Interviewer: The target is cereblon from a flowering plant (Mesangiospermae), with this sequence: MWKQISGAPKIHDLVKNPDILSFYIASRLPLSQTTRQELLEIHGVSYRLQRELQLLERFNIVRCKSCQTVIAKRSDMLVMSSDGPLNAYVNTHGFVSETMTFYDASHVVLNGHPIKEHSWFPGYAWTITNCEVCESHMGWLFTTSKKNLKPKHFWAIRSSQIADDACISS

The starting minibinder is: SEERDREIAKVFFADEAARHLRLLNRQGLSREEKRARVKKKLNRYKKDLFEASDIPLSIIEAALDSAMQKVDRALARQQ

Structure prediction before any mutation:
């Protein structure tokens, strides 16, 4: 469901240690402090994991804010920055673009050609990416032709364009 | 640079205008309807490009205007 990030436990340790897995999940879900605290206070690893699976299933789908079309899955999130998969970038006009990065996206269309200028990711060109259904600006596709860069492409989806129903209230 | 920003914006708006006009030509719309829809689309794109890049607004607007001049010439040839 999640990707390795800086400081994360190794996958082998997570499989062997359900307590470590459960706390790692609780620390990485984008939850309110209240909800995160409630998870951490659950007695019993099985109960905490079950609640976390319910939350993950609800959080897994990323939808267009305007039309609710499925755009991405949180299970496809990747880390392109040392600060994690959710980052904010500010242009010279003062606009803040908070983005989440993904290996894959669905129901999107590309506008224009890849552009290398002003790229937030060295070696990657960006292409404006819109919702296929409502044409809202969802973010960017980043592509590279450089042999030493991986992945060869990824999507950055604007948090401001993600539907709020990913928020958990249970 | 400013010169590079102008080239990027000019090419980008010209390509988008041409693409949308081709799609609209399939729909039996009047010249005025096609023009209005292309302009509306480019104005939405202007906002997105201003927010998504460091390209100055004046350069973005000039590129949009240039693209609309090309659209006007293309529509005139059809009529």
């Amino acid at each position: 469901m999640w990707k390795q990030i800086s400081g994360a436990p190794k996958i082998h340790d997570l499989v062997k240690n359900p307590d470590i897995l459960s706390f790692y999940i609780a620390s990485r879900l984008p939850l309110s402090q209240t909800t995160r605290q409630e998870l951490l206070e659950i007695h019993g690893v099985s109960y905490r994991l079950q609640r976390e699976l319910q939350l993950l299933e609800r959080f897994n789908i990323v939808r267009c804010k305007s039309c609710q079309t499925v755009i991405a899955k949180r299970s496809d999130m990747l880390v392109m920055s040392s600060d994690g998969p959710l980052n904010a970038y500010v242009n010279t006009h003062g606009f803040v673009s908070e983005t989440m990065t993904f290996y894959d996206a669905s129901h999107v269309v590309l506008n224009g050609h890849p552009i290398k200028e002003h790229s937030w990711f060295p070696g990657y060109a960006w292409t404006i990416t819109n919702c296929e259904v409502c044409e809202s600006h969802m973010g960017w596709l980043f592509t590279t032709s450089k042999k030493n860069l991986k992945p060869k492409h990824f999507w950055a989806i604007r948090s401001s364009q993600i539907a709020d129903d990913a928020c958990i209230s249970s | 640079s400013e010169e590079r920003d102008r080239e990027i914006a000019k090419v980008f708006f010209a390509d988008e205008a041409a693409r949308h006009l081709r799609l609209l030509n399939r729909q039996g719309l009047s010249r005025e309807e096609k023009r209005a829809r292309v302009k509306k689309k480019l104005n939405r794109y202007k906002k997105d490009l201003f927010e998504a890049s460091d390209i100055p607004l004046s350069i973005i607007e000039a590129a949009l205007d240039s693209a609309m001049q090309k659209v006007d010439r293309a529509l005139a040839r059809q009529q």

Designer: All structures and binding effects here are computed predictions, not measurements.

Interviewer: E51D in the binder would impair recognition of the target. True?

Designer: True, recognition is predicted to suffer. Glu51, in helix 2, forms a salt bridge with the target's Arg158, rests against Phe95 and bonds to Asn91 through its backbone. The variant has no reliable pose; the shorter aspartate may not reach Arg158. The starting design remains the template, our best so far.

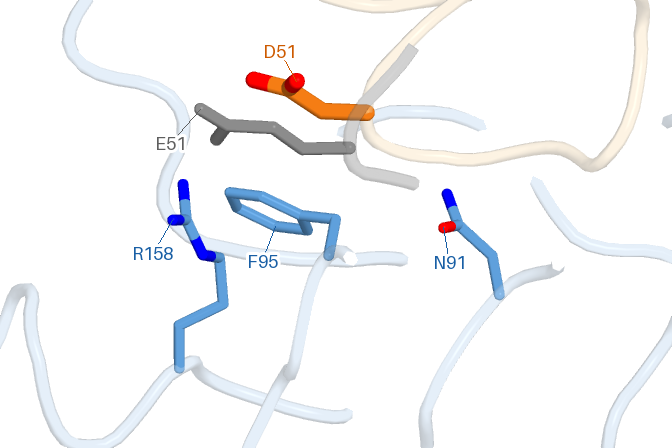
E51D near the target's Asn91, Phe95 and Arg158, with the old side chain gray, the new orange and target residues blue. The close-ups each come from a single predicted structure, whose polar contacts are dashed; the discussion ignores those that don't recur across predictions.

Interviewer: Do D48A, E51P and D54N make the binder stickier?

Designer: No, less sticky in the prediction, with no dependable pose. Asp48 lies against the target's His137, and Asp54, in the loop after helix 2, hydrogen-bonds to its Thr92 and His118. Proline removes Glu51's charge and could distort the helix, but any of these substitutions might contribute.

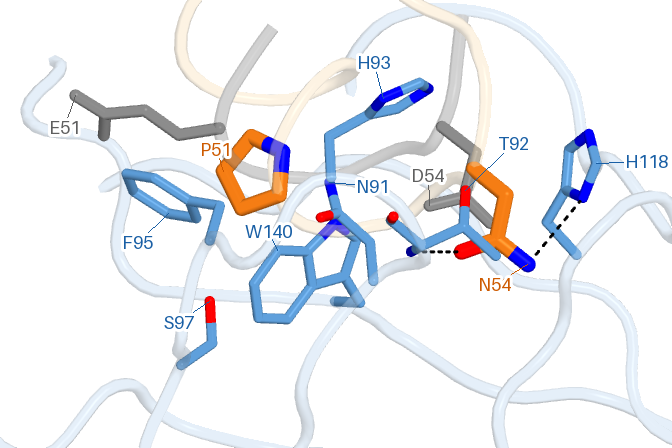
D54N and E51P near the target's Asn91, Thr92, Phe95 and His118.

Interviewer: Suppose I8Y, L49S and A52D were present. Would it become a poorer binder?

Designer: Yes, predictably poorer by the model, and its placement is uncertain. Ile8, in helix 1, touches the target's Ile115 and Glu117, while Leu49 and Ala52 meet its Trp126 and Trp140. Polar or charged groups may suit those rings badly, though no substitution is isolated.

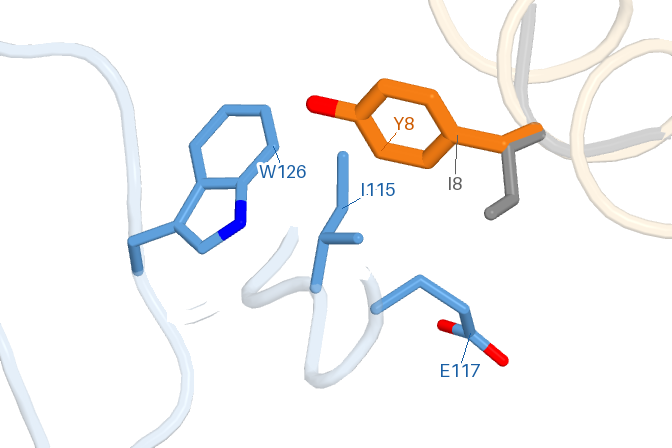
I8Y, overlaid on the earlier pose, near the target's Ile115, Glu117 and Trp126.

Interviewer: What would you expect K41R to do to binding strength?

Designer: Probably nothing, so the template stays. Lys41's salt bridge from helix 2 to the target's Glu135 gives way to glancing contact with Glu135 and Asn111, and the binder's Glu16 loses a hydrogen bond. That bridge seems dispensable.

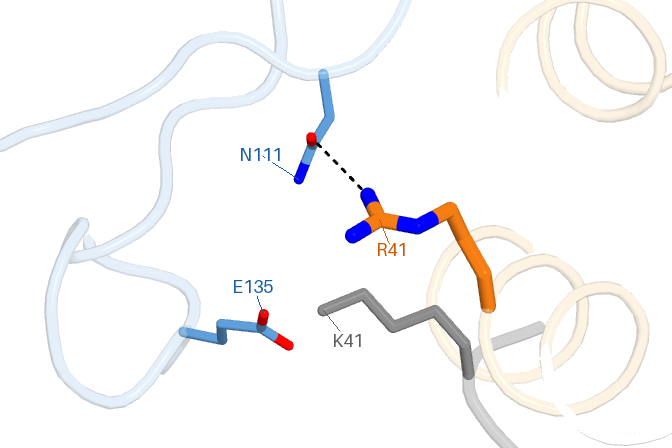
K41R beside the target's Asn111 and Glu135.

Interviewer: E16H, E51W and S53Y would impair recognition. True?

Designer: True, as modelled, and no clear pose emerges. Glu16, in helix 1, contacts the target's Asn111 and Gly112. The loop's Ser53 sits against its Trp126 and bonds to Asn91 through the backbone. Large rings might crowd this area, and tryptophan cannot replace Glu51's salt bridge.

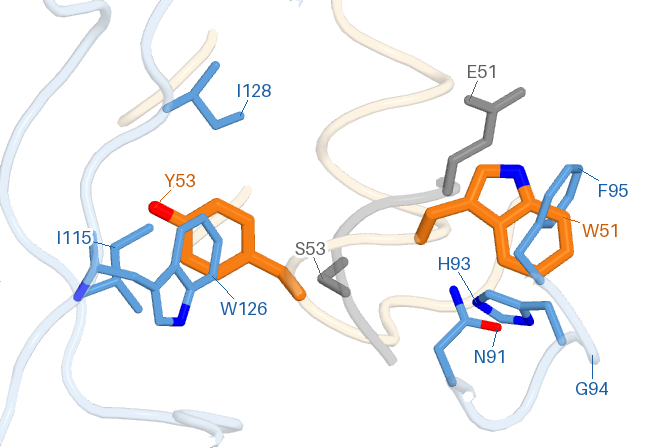
S53Y and E51W, overlaid on the earlier pose, near the target's Asn91, Phe95 and Trp126.

Interviewer: Do D15E, K41R and S53Q make it stickier?

Designer: No, it is predicted to be less sticky, with an unsettled pose. K41R alone changes little, so suspicion falls on lengthening Asp15, which hydrogen-bonds to the target's His113, or enlarging Ser53.

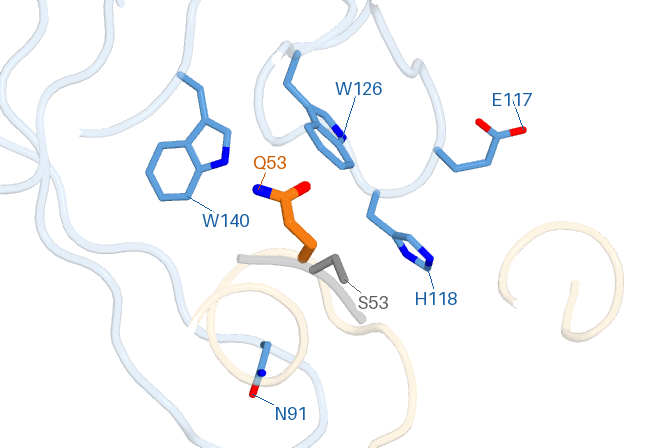
S53Q near the target's Asn91, His118 and Trp126.

Interviewer: Suppose it carried F50L. Would it bind more poorly?

Designer: No, about as well by prediction, and the template stays. Leucine loses Phe50's contact with the target's Phe95 but keeps His93 and the backbone bond to Asn91. An aromatic ring appears optional at this helix 2 position.

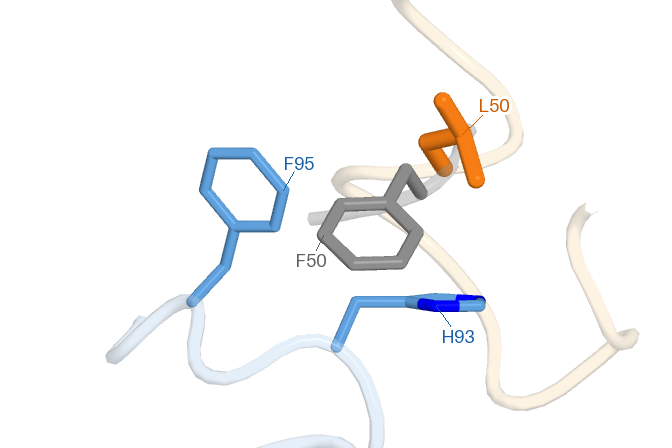
F50L beside the target's His93 and Phe95.

Interviewer: What effect would you expect from E16T?

Designer: Probably none, so it isn't kept. Threonine trades Glu16's bond to the target's Gly112 backbone for one to Asn111. The binder's Val11 also gains contact with His113, and its Tyr45 bonds to Asn130. These changes may roughly balance.

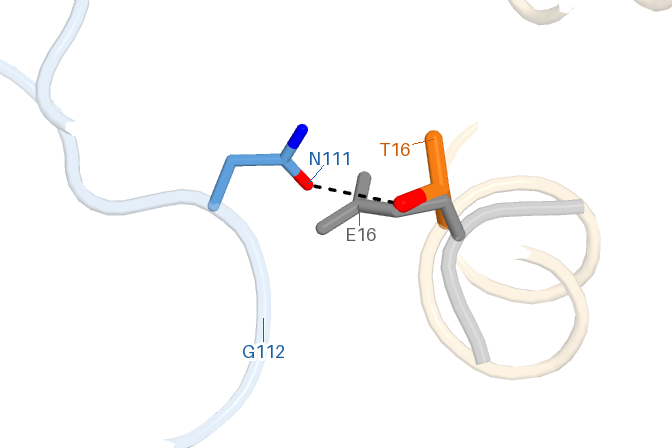
E16T beside the target's Asn111 and Gly112.

Interviewer: D5R, F12L and D54N would impair recognition. True?

Designer: True in the prediction, which yields no trustworthy pose. Asp5 and Asp54 both hydrogen-bond to the target's His118, while Phe12 covers its Asn111, Gly112 and Ile128. Removing the acids around that histidine may hurt, as may shrinking Phe12.

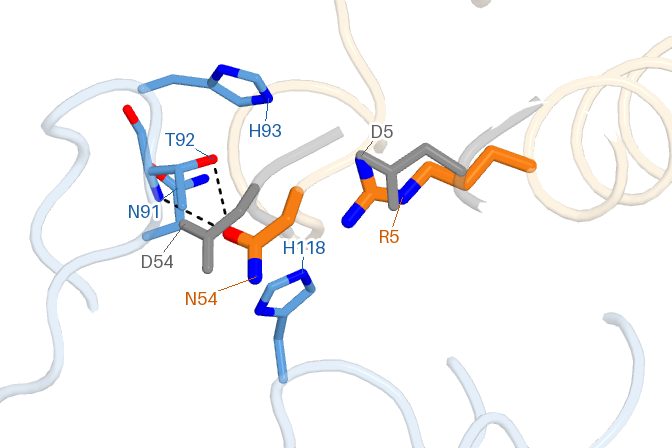
D54N and D5R near the target's Thr92 and His118.

Interviewer: Does R44K make it stickier?

Designer: Yes, it is predicted to be far stickier, and this becomes the template. Arg44, in helix 2, forms a salt bridge with the target's Glu135; lysine instead hydrogen-bonds to that residue's backbone. The slimmer tip may fit this loop better, but the contacts hardly explain so large a gain.

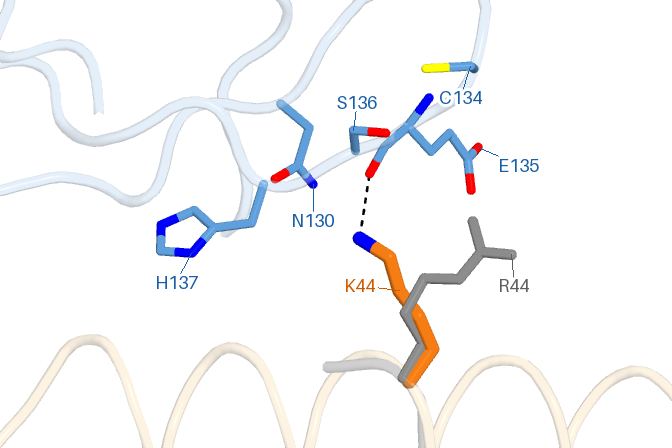
R44K near the target's Cys134, Glu135 and His137.

Interviewer: Suppose we add R4K and Y45F. Would it become a poorer binder?

Designer: Yes, a poorer one as computed, so neither is kept. Lys4, in helix 1, still touches the target's Glu117 but loses arginine's salt bridge. Phe45 retains contact with Asn111, while the binder's Phe12 shifts from Asn111 and Ile128 toward His113 and Ile115. Either the lost bridge or that shift could matter.

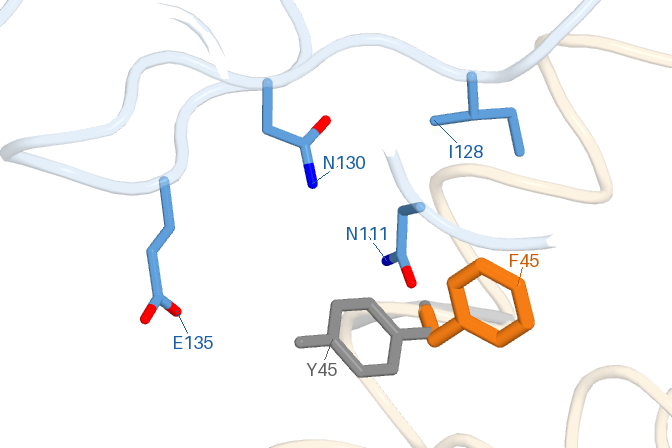
Y45F near the target's Asn111, Ile128 and Asn130.

Interviewer: What would you expect from F12Q, D48A and F50Y?

Designer: Probably stronger binding, and this design becomes the template. Gln12 leaves the target's Asn111 and Ile128 to lie along Gly112, His113 and Ile115, hydrogen-bonding to the His113 backbone. Ala48 keeps His137 and adds Ile128, plausibly a better neighbour for a methyl group than for an acid. Tyr50 reaches Phe95 as well as His93, which Phe50 no longer does in the preceding template. The credit cannot be divided.

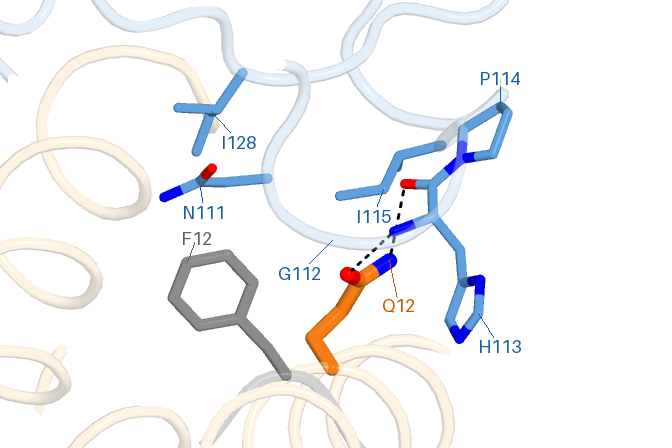
F12Q near the target's Gly112, His113, Ile115 and Ile128.

Interviewer: A52V and D54A would impair recognition. True?

Designer: True, and the predicted loss is large. Val52 adds the target's Trp120 to the contacts with Trp126 and Trp140. Ala54 still touches Thr92 and His118 but loses Asp54's hydrogen bonds to them. I suspect those bonds matter, though valine could also crowd the tryptophans.

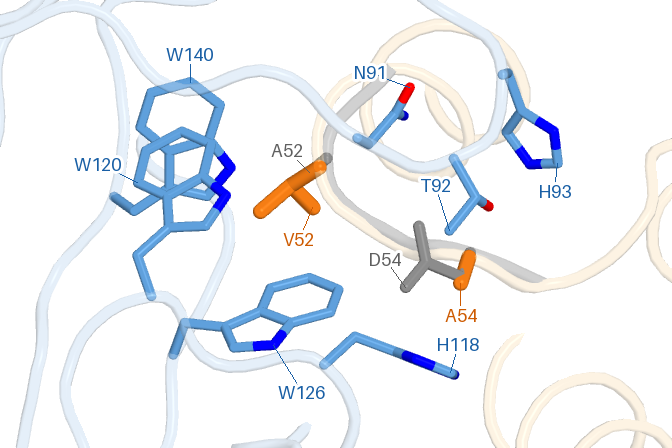
A52V and D54A near the target's Thr92, His118, Trp120, Trp126 and Trp140.

Interviewer: Do E16Q, E51Q and D54R make it stickier?

Designer: No, far less sticky by prediction, with no credible pose. Gln51 lacks the charge that pairs with the target's Arg158, and Arg54 puts a long, positive side chain where a short acid bonds to Thr92. Glu16's charge goes too, so the cause is unresolved.

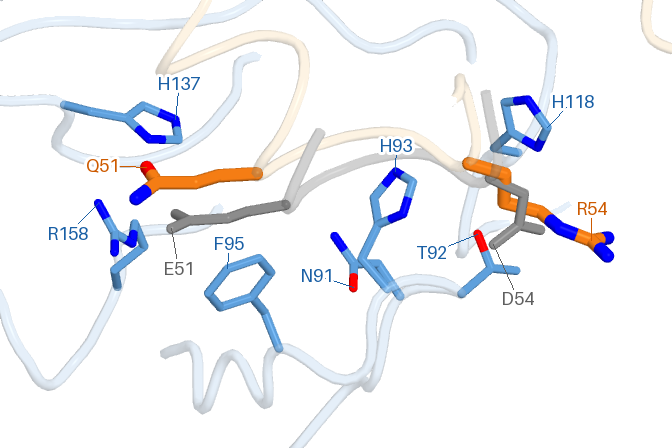
D54R and E51Q near the target's Thr92, Phe95, His118 and Arg158.

Interviewer: Suppose D15H and A52S were present. Would it bind more poorly?

Designer: No, it is predicted to bind better, and both enter the template. His15 gives up aspartate's hydrogen bond to the target's His113 but lies against that residue and Gly112. Ser52 keeps alanine's contacts with Trp126 and Trp140 and adds a hydrogen bond to Trp140. A small hydroxyl may suit tryptophan's ring NH, though either substitution could supply the gain.

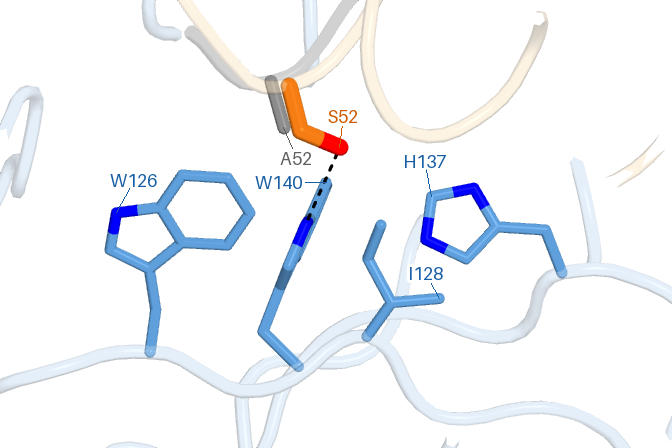
A52S near the target's Trp126 and Trp140.

Interviewer: What would you expect from E16Q alone?

Designer: Probably no change, so the template keeps Glu16. Glutamine gives up the target's Gly112 and hydrogen-bonds to Asn111, while the binder's Arg19 loses its bond to Asn111 and His15 gains one to His113. This suggests that E51Q or D54R drives the earlier loss.

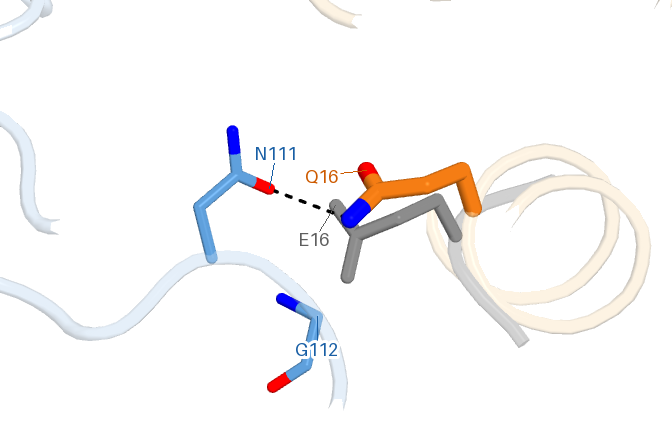
E16Q beside the target's Asn111 and Gly112.

Interviewer: Q12E, H15E and Y50K would impair recognition. True?

Designer: True, severely in the prediction, and the pose is doubtful. Glutamate lacks the amide with which Gln12 can donate a hydrogen bond to the target's His113 backbone, and acids at 12 and 15 could repel each other and the binder's Glu16. Lys50 also removes the ring beside the target's His93 and Phe95. Their shares are unknown.

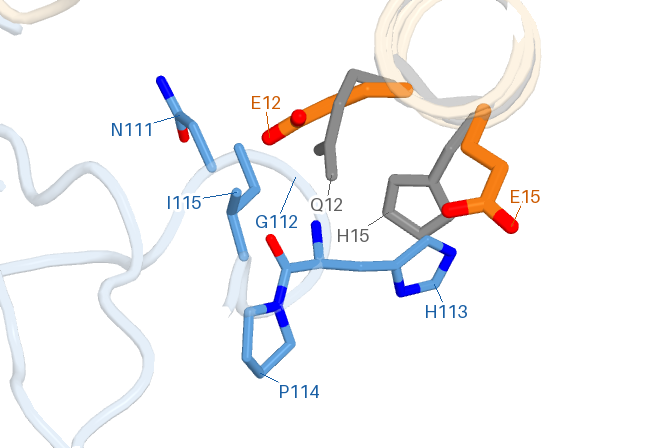
H15E and Q12E, overlaid on the earlier pose, near the target's Gly112, His113 and Ile115.

Interviewer: Which design is best overall?

Designer: The one carrying F12Q, D15H, R44K, D48A, F50Y and A52S. It is predicted to bind far better than the start, with a confidently modelled interface: SEERDREIAKVQFAHEAARHLRLLNRQGLSREEKRARVKKKLNKYKKALYESSDIPLSIIEAALDSAMQKVDRALARQQ

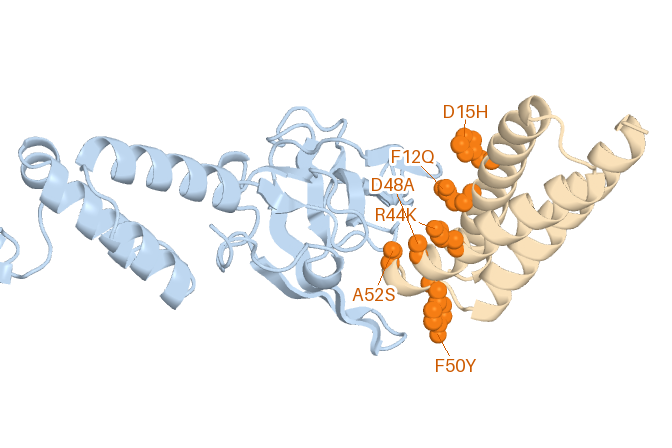
The final complex, with the target pale blue, the binder pale orange and side chains differing from the start as orange spheres.

Interviewer: What does this target want from a binder?

Designer: The predictions favor an interface centred on binder residues 50 to 55, whose backbone bonds to the target's Asn91 and His93. They favor glutamate at 51 for the target's Arg158, aspartate at 54 for its Thr92 and His118, and small residues at 52 and 53 against its tryptophans. Every design altering 51, 53 or 54 fares worse, although only 51 is changed alone.

Lysine at 44 is the clearest single gain, and in the final model it forms a salt bridge with the target's Glu135. Nearby, the best design uses nonpolar Ala48 and Leu49 against the target's Ile128, and Tyr50 against its His93 and Phe95. In helix 1, Gln12 and His15 line the target's His113 loop, while Arg4 pairs with its Glu117.

Positions 16, 41 and 50 tolerate some change. The predictions argue against shortening Glu51 and, less certainly, against removing the acid at 54, adding bulk at 52 or 53, or clustering acids at 12, 15 and 16.